User: The target is the translocation protein TolB.

Target sequence: MPLEGSSQQLPAPPAGVQQRRLTHSRGVALQPRHWLRAAPDGSQIAFLMADAAEVIQLWTVSPNGGEPRQITRLSHSIQSAFSWHPDGQAIAFICDNSVMRCDVESGACQRLTRRTEEAPSGDAVVWSPDGTQIAYMREVNGWRQLFTVAAVTA

Starting minibinder: MSIEIKARVDSFNASEKVKKEILEILETLEDAGKILYADDIDYWRTKSGINLVVTIVNGEDPWKFEFKD

This is the structural model for those sequences.
């Protein structure tokens, strides 16, 4: 059980450096390999956190602190690191043994690959620089192989 | 300090002064048991400098640090 918004205080930073605690709620629960990543323009910070049903969802918080906002409402936990689309409007990840993308504003998710018996690798899900493709990895005959998928379904 | 954290900070698009300040903070946090991995940090540039965000272990709240650069 995560510590409920503990009264943590960090050591003083070097002179001229400002520090700010970003959340004060019951908890941004620590996840193994949770990833806290800023949107490309710094407008939001995304991270993984379990919801009330203990399903790992995607959330955002203002870089100026405040209440986290739940983005996804998936029926299965997110299985991977995630990455922001270059334009900051979408996030890609692995869920339900599939590569998915999620619209950050609406929370609408789109399955981009067919669900498979084994999940794609959770270590890398990366947008192309132009945002049109997503790279991911699978093990094939004992070796990791790189794949890509168009960022939108047909 | 872990080599992975040092390498991550070395790759930042920031001045050597700011990178040094970041490493000082991260070393202090690591010594206090507050961070473990290079994946615990991220950063972005602003008009006036750099923002660094840090995931704190054990479910504690994350923090942001602001640097002029």
């Amino acid at each position: 059980m995560p510590l409920e918004g503990s009264s943590q205080q960090l050591p003083a930073p070097p002179a001229g450096v400002q520090q700010r605690r970003l959340t004060h709620s019951r908890g941004v629960a620590l996840q193994p390999r949770h990833w806290l990543r800023a949107a490309p323009d710094g407008s939001q910070i995304a991270f993984l956190m379990a919801d009330a049903a203990e399903v790992i969802q995607l959330w955002t918080v203002s870089p100026n602190g405040g209440e986290p906002r739940q983005i996804t409402r998936l029926s299965h936990s997110i299985q991977s690191a995630f990455s922001w689309h270059p334009d900051g409007q979408a996030i890609a990840f692995i869920c339900d043994n599939s590569v998915m993308r999620c619209d950050v504003e609406s929370g609408a998710c789109q399955r981009l690959t067919r669900r498979t018996e084994e999940a794609p690798s959770g270590d890398a899900v990366v947008w192309s620089p132009d945002g049109t493709q997503i790279a991911y990895m699978r093990e094939v005959n004992g070796w990791r192989q790189l794949f890509t998928v168009a960022a939108v379904t047909a | 300090m872990s080599i992975e954290i040092k390498a991550r900070v070395d790759s930042f698009n920031a001045s050597e002064k700011v990178k040094k300040e970041i490493l000082e903070i991260l070393e202090t946090l690591e010594d206090a048991g507050k961070i473990l991995y290079a994946d615990d940090i991220d950063y972005w540039r602003t008009k006036s400098g750099i923002n660094l965000v840090v995931t704190i272990v054990n479910g504690e709240d994350p923090w942001k640090f602001e640097f002029k650069d």

All structures and binding changes here are computed, and none has been confirmed by measurement. What does p.Phe65Tyr do in the first trial?

Reply: It is predicted to bind more tightly and becomes the current lead. On the binder's third strand, Phe65 lay against the target's Leu10, Val17 and Gln19. Tyrosine keeps the latter two, trades Leu10 for Pro13 and hydrogen-bonds to Gln19. The hydroxyl probably helps by giving that amide a partner while preserving the ring's packing.

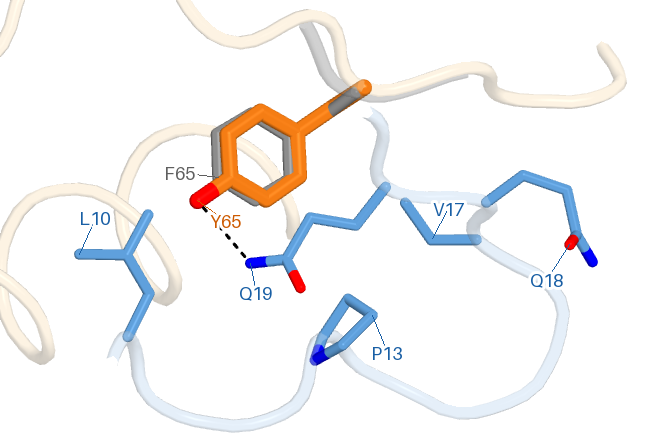
The binder's p.Phe65Tyr near target Leu10, Pro13, Val17 and Gln19, with the old side chain gray, the new one orange and target residues blue. These views use one predicted model apiece and draw its polar contacts as dashes; some don't hold up in repeat predictions, and the text doesn't count them.

User: What about p.Leu29Trp + p.Tyr37Glu + p.Glu60Lys?

Reply: The modelled interface deteriorates, so the lead stays. In the binder's second helix, Leu29 touched target Leu10 and Pro11, whereas tryptophan reaches only Leu10. Binder position 37 loses its faint contact with target Arg33, and Lys60 only grazes target Gly27, where glutamate packed. Any of these losses could contribute.

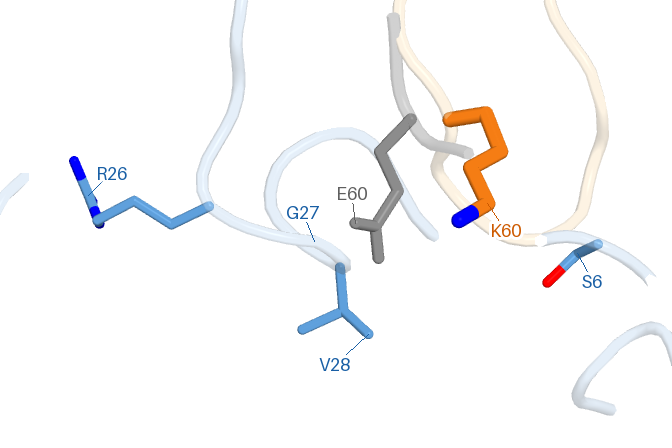
The p.Glu60Lys site with target Ser6, Arg26, Gly27 and Val28.

User: And p.Tyr37Asn + p.Val53Gln + p.Tyr65Phe?

Reply: This is predicted to bind far more weakly, with no reliable placement on the target. Binder Tyr37 was peripheral, but Val53, on the second strand, sat against target Leu36 and Ile45, a greasy patch that may suit glutamine poorly. Phe65 also removes the hydroxyl that bonded to target Gln19. The effects cannot be separated.

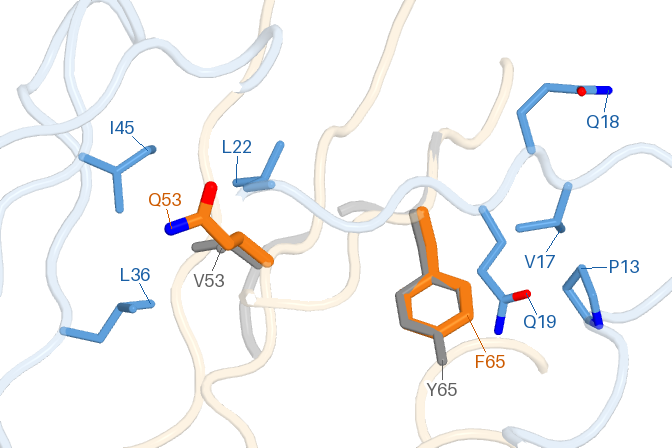
The p.Tyr65Phe + p.Val53Gln sites, laid onto the earlier design's pose, with target Val17, Gln19, Leu36 and Ile45.

User: How does p.Asp42Leu fare?

Reply: The modelled interface deteriorates sharply, leaving the binder's position uncertain. Asp42, on its first strand, rested against target Arg37 and hydrogen-bonded to the backbone of Ala38. Leucine is similar in shape, but its side chain cannot accept that bond or complement arginine's charge, which likely explains the loss.

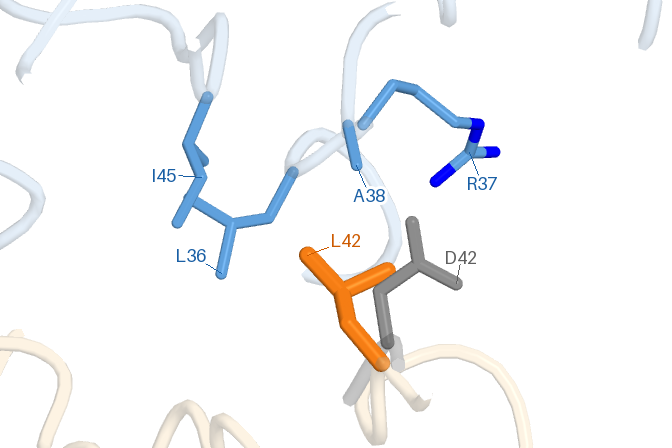
The p.Asp42Leu site with target Leu36, Arg37, Ala38 and Ile45.

User: What happens with p.Leu52Arg + p.Lys64Leu?

Reply: The pair is predicted to bind much more tightly and becomes the current lead. On the binder's third strand, Leu64 gives up lysine's hydrogen bonds to target Pro63 and Asn64, but keeps the backbone bond to Arg20 and packs against Arg20 and Leu22. A nonpolar side chain plausibly suits that surface. Binder position 52, previously without a stable contact, now puts a positive charge near target Arg20, which does not explain a gain. The binder's second helix also picks up contacts with target Pro14 and Val17. Neither mutation can take sole credit.

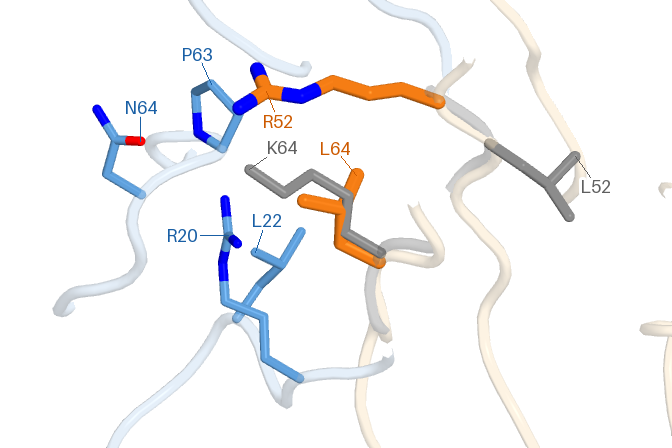
The p.Lys64Leu + p.Leu52Arg sites with target Arg20, Leu22, Pro63 and Asn64.

User: What does p.Asp39Gln + p.Ile56Val + p.Gly59Ser do?

Reply: Predicted binding is essentially unchanged, and the lead stays. In the binder loop, Gln39 loses aspartate's salt bridge to target Arg33, but keeps contact with Trp35 and Arg37 and adds a backbone bond to Leu36. Binder Val56 touches target Val28 instead of His34 and Leu36, while Ser59, like glycine, only skims the surface. Gains and losses may cancel.

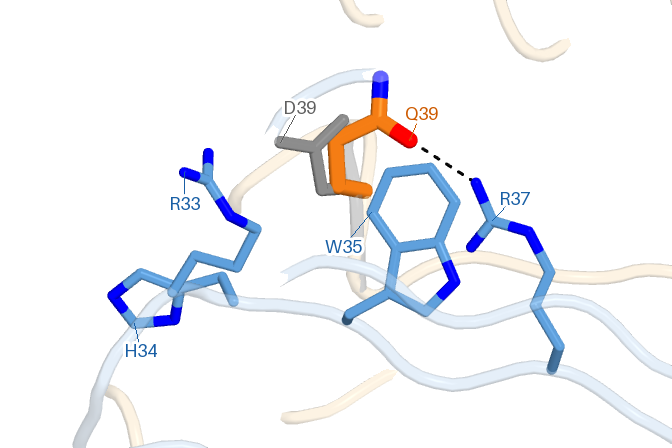
The p.Asp39Gln site with target Arg33, His34, Trp35 and Arg37.

User: And p.Asp42Tyr + p.Asp61Asn?

Reply: The modelled interface deteriorates greatly. Binder Tyr42 bonds to the backbone of target Leu36 instead of Ala38. On the binder's third strand, Asn61 forms hydrogen bonds with target Arg21, Thr23 and Ser25, but loses the salt bridge to Arg21. Both mutations remove a negative charge beside an arginine, so either could be costly.

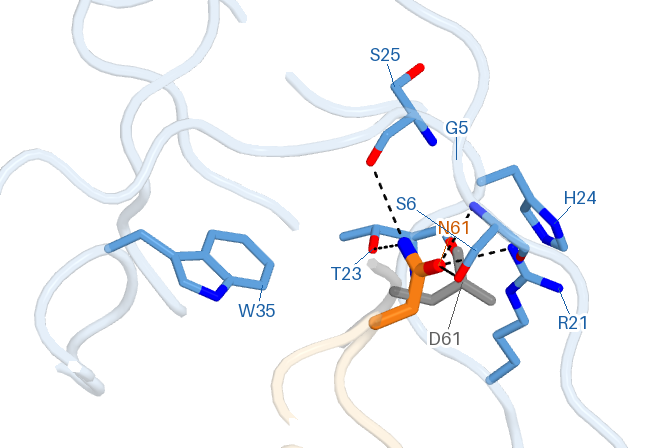
The p.Asp61Asn site with target Arg21, Thr23, His24 and Ser25.

User: What about p.Thr55His + p.Leu64Asn?

Reply: Binding is predicted to be much weaker. Binder position 55 swaps a glancing contact with target Leu36 for one with Leu10. Binder Asn64 retains the backbone bond to target Arg20 and the contact with Leu22, and bonds to Pro63's backbone, but stops packing against Arg20. This fits a preference for a nonpolar residue at 64, though histidine may also disturb the second strand.

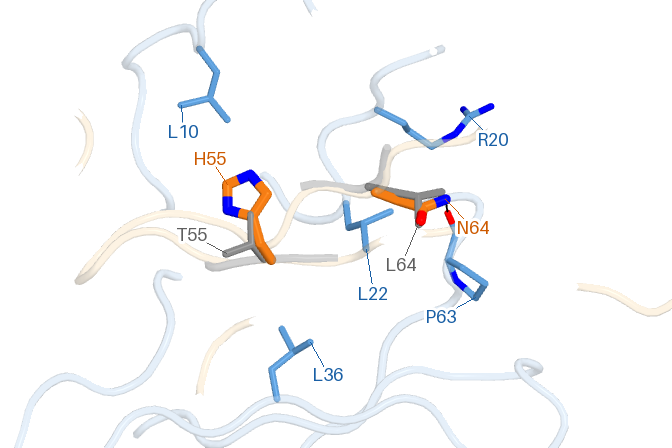
The p.Leu64Asn + p.Thr55His sites with target Leu10, Arg20, Leu22, Leu36 and Pro63.

User: How does p.Lys34Arg + p.Arg52Glu + p.Glu66Asp turn out?

Reply: The modelled interface deteriorates markedly. Binder Arg34 leaves target Leu10 to hydrogen-bond with Gln8 and Gln9. Binder Glu52 replaces a like-charge encounter with a salt bridge to target Arg20, and Asp66 keeps glutamate's bridge to that same arginine. These seemingly favorable contacts do not explain the result, and they show that an extra salt bridge guarantees nothing.

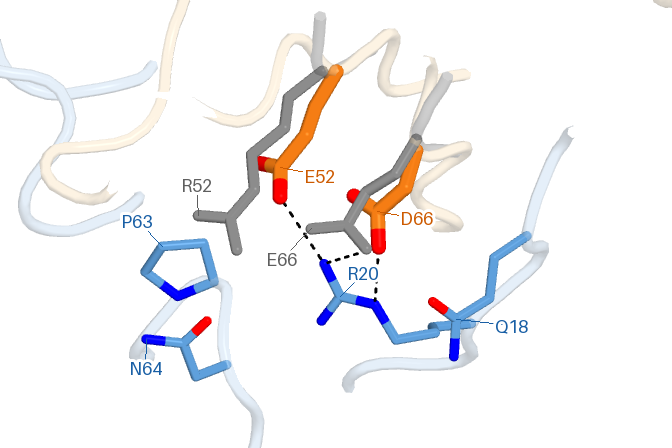
The p.Glu66Asp + p.Arg52Glu sites with target Gln18, Arg20, Pro63 and Asn64.

User: What does p.Val57Leu do?

Reply: It is predicted to bind far more weakly, and no dependable binding geometry emerges. Val57, on the binder's second strand, nestled against target Leu10. Leucine is longer and lacks valine's strand-favoring branch near the backbone, so it may crowd this spot or unsettle the binder's fold.

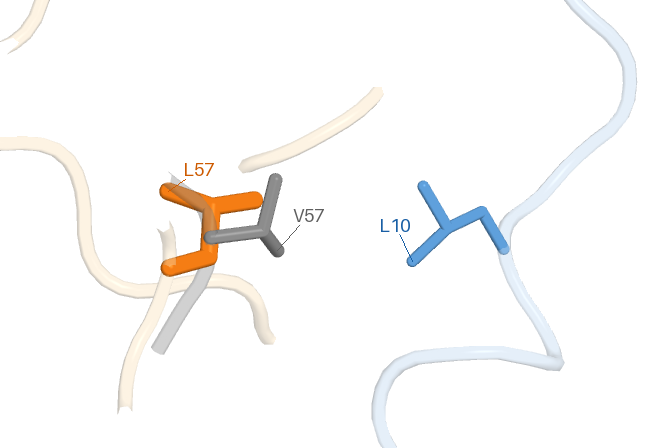
The p.Val57Leu site, laid onto the earlier design's pose, with target Leu10.

User: And p.Leu29Arg?

Reply: The modelled interface deteriorates substantially. Binder Leu29 covered target Leu10 and Pro11, while arginine only brushes Leu10, and binder Lys34 loses its hold on Leu10 too. As with tryptophan earlier, the Pro11 contact disappears, suggesting that this nonpolar stretch prefers a compact hydrophobic partner.

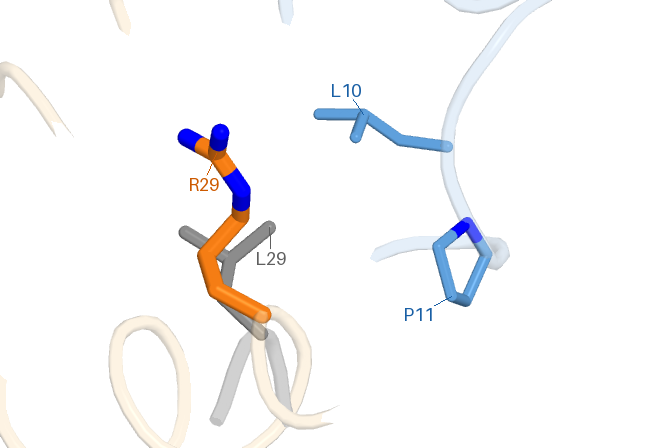
The p.Leu29Arg site with target Leu10 and Pro11.

User: What happens with p.Glu24His + p.Lys34Met?

Reply: Predicted binding holds about steady, so the lead is retained. Binder His24 lies against target Pro14 as glutamate did, and Met34 against target Leu10 as lysine did. These contacts seem to depend more on side-chain carbons than on charge.

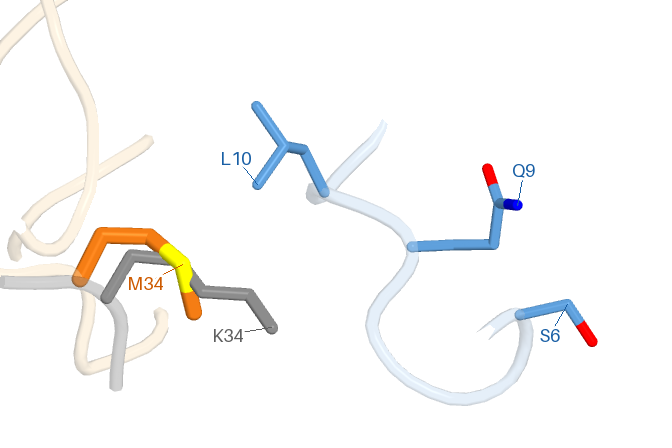
The p.Lys34Met site with target Ser6, Gln9 and Leu10.

User: What about p.Asp40Leu + p.Asp42Val?

Reply: This pair is predicted to bind much more weakly. Binder Asp40 hydrogen-bonded to the backbone of target His34 and Trp35, whereas leucine simply packs against Pro32, Trp35 and Leu36. Binder Val42 touches target Leu36 but loses Arg37 and the bond to Ala38. Nonpolar contact appears to be a poor substitute along this loop's exposed backbone.

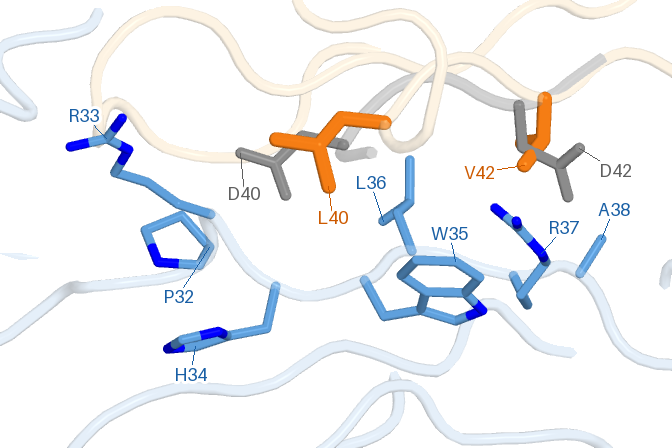
The p.Asp40Leu + p.Asp42Val sites with target His34, Trp35, Leu36, Arg37 and Ala38.

User: How does p.Thr28Val + p.Arg52Leu + p.Pro62Ile fare?

Reply: The modelled interface deteriorates. Binder Val28 keeps threonine's contact with target Pro11, and Ile62 extends proline's packing to target Leu36 and Phe47. Binder Leu52, however, has no lasting contact, and the second helix loses the contacts with target Pro14 and Val17 that appeared when Arg52 arrived. Arginine might help indirectly, but this trial does not isolate it.

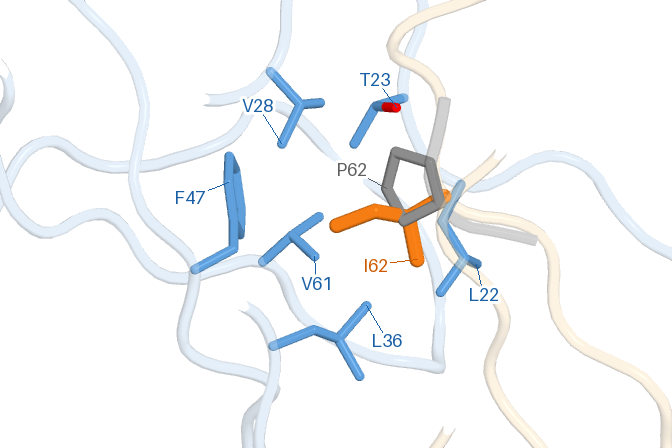
The p.Pro62Ile site with target Leu22, Thr23, Leu36 and Phe47.

User: What does p.Asp42Tyr do alone?

Reply: It is predicted to bind far more weakly. Tyrosine packs and hydrogen-bonds with target Leu36 and Arg37, yet loses the bond to Ala38, while binder Asp39 and Asp40 each lose a hydrogen bond to the same target loop. The ring probably shifts their alignment. This mutation could therefore account for the earlier drop without any help from p.Asp61Asn.

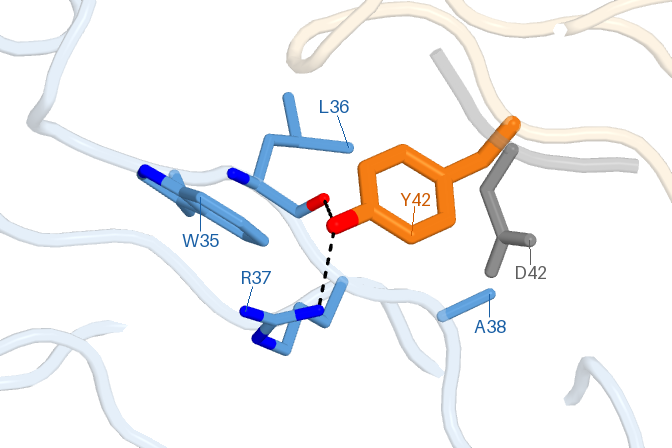
The p.Asp42Tyr site with target Trp35, Leu36, Arg37 and Ala38.

User: And p.Phe67Thr?

Reply: The modelled interface is about as good as before, and the lead stays. Near the end of the binder's third strand, threonine touches target Val17 just as phenylalanine did, so a large ring seems unnecessary.

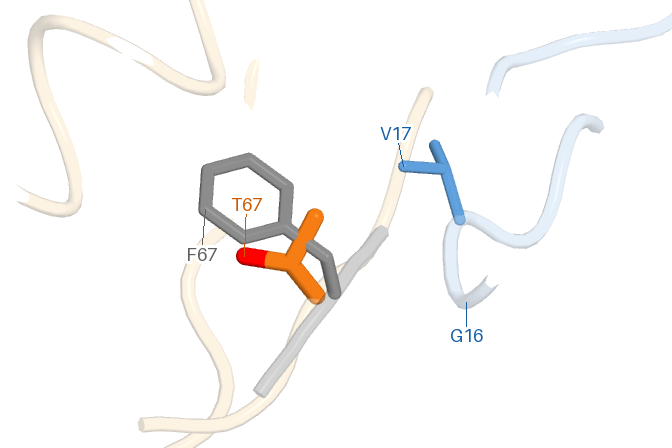
The p.Phe67Thr site with target Gly16 and Val17.

User: What happens with p.Lys34Glu + p.Asp39Asn + p.Pro62Ile?

Reply: The combination is predicted to bind more tightly and becomes the current lead. Binder Glu34 touches target Pro11 as well as Leu10. Binder Asn39 surrenders the salt bridge to target Arg33 but gains a backbone bond to Leu36, and nearby Tyr37 and Asp40 pack against target His34. Binder Ile62 keeps the backbone bond to target Leu22, adds one to Thr23 and reaches Leu36 and Phe47. That looks like a good hydrophobic fit, but Ile62 also appeared in a design predicted to be weaker, so credit belongs to the set.

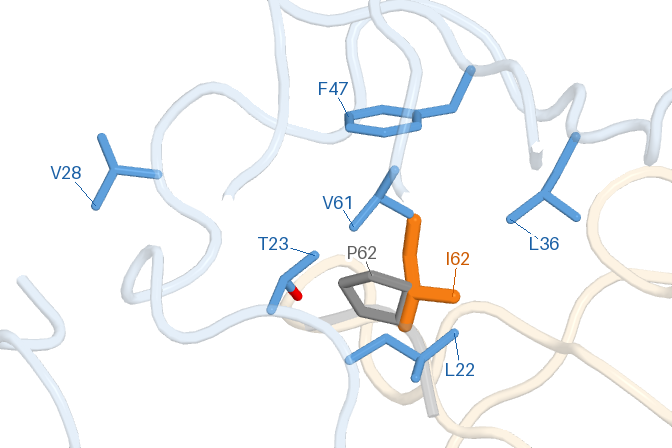
The p.Pro62Ile site with target Leu22, Thr23, Val28, Leu36 and Phe47.

User: What about p.Thr28Leu + p.Ile62Gln?

Reply: The modelled interface deteriorates. Binder Leu28 contacts target Pro14 instead of Pro11, and Glu34 also loses Pro11. Binder Gln62 keeps all of isoleucine's partners, but puts a polar amide among target Leu22, Leu36 and Phe47. Either the shifted packing or the cost of burying that amide could be responsible.

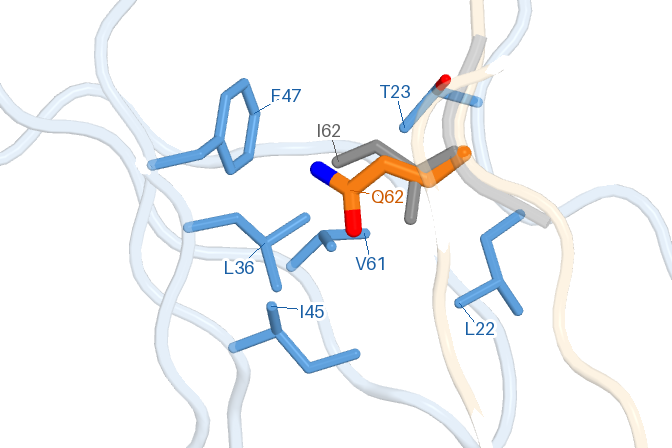
The p.Ile62Gln site with target Leu22, Thr23, Leu36 and Phe47.

User: And p.Asn39Tyr + p.Glu66Lys?

Reply: Predicted binding is far weaker. Binder Tyr39 loses asparagine's contacts with target Trp35, Leu36 and Arg37. Binder Lys66 keeps the backbone bond to target Gln18, but the charge reversal removes the salt bridge to Arg20. Both changes plausibly hurt.

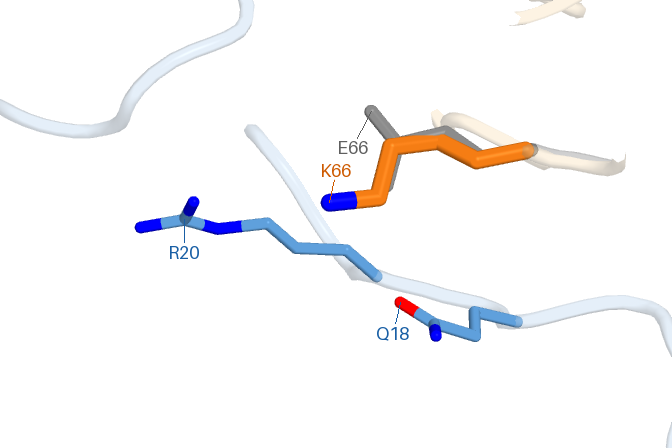
The p.Glu66Lys site with target Gln18 and Arg20.

User: Which design is best overall, and what does this target want?

Reply: The best carries p.Lys34Glu + p.Asp39Asn + p.Leu52Arg + p.Pro62Ile + p.Lys64Leu + p.Phe65Tyr. It is predicted to bind much more tightly than the starting design, with a confidently modelled interface.

Final sequence: MSIEIKARVDSFNASEKVKKEILEILETLEDAGEILYANDIDYWRTKSGINRVVTIVNGEDIWLYEFKD

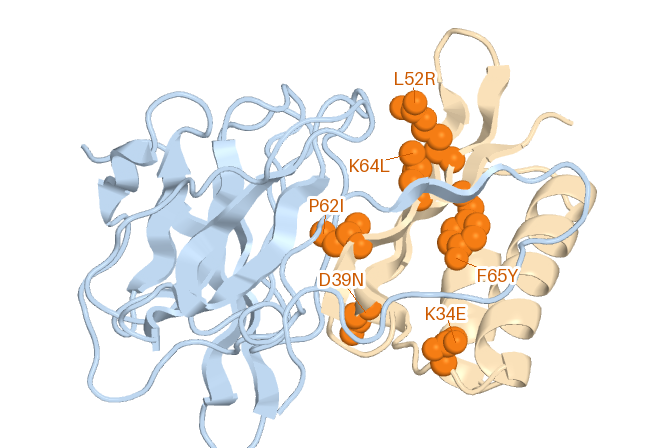
The whole final complex, with the target pale blue, the binder pale orange and side chains that differ from the start as orange spheres.

The predictions favor a binder strand that pairs through backbone bonds with target Gln18, Arg20 and Leu22. Along it, they favor tyrosine at 65 to bond with target Gln19 and, on evidence from combined mutations, nonpolar residues at 62 and 64 and acids at 61 and 66 facing target Arg21 and Arg20. Binder Trp44 and Trp63 also pack broadly, though neither was varied.

Against target Leu10 and Pro11, the predictions favor compact hydrophobic side chains, namely Leu29 and Val57. Along the target loop from His34 to Ala38, they favor small polar ones: Asp42 most clearly, with Asp40 and Asn39 alongside. Binder positions 24 and 67 appear more tolerant.

The changes to avoid, by these predictions, are hydrophobic or aromatic replacements for Asp42, a charge at 29 like arginine's, and extra length at 57. Extra salt bridges deserve caution too, since the best design keeps Arg52 beside target Arg20 despite their like charges.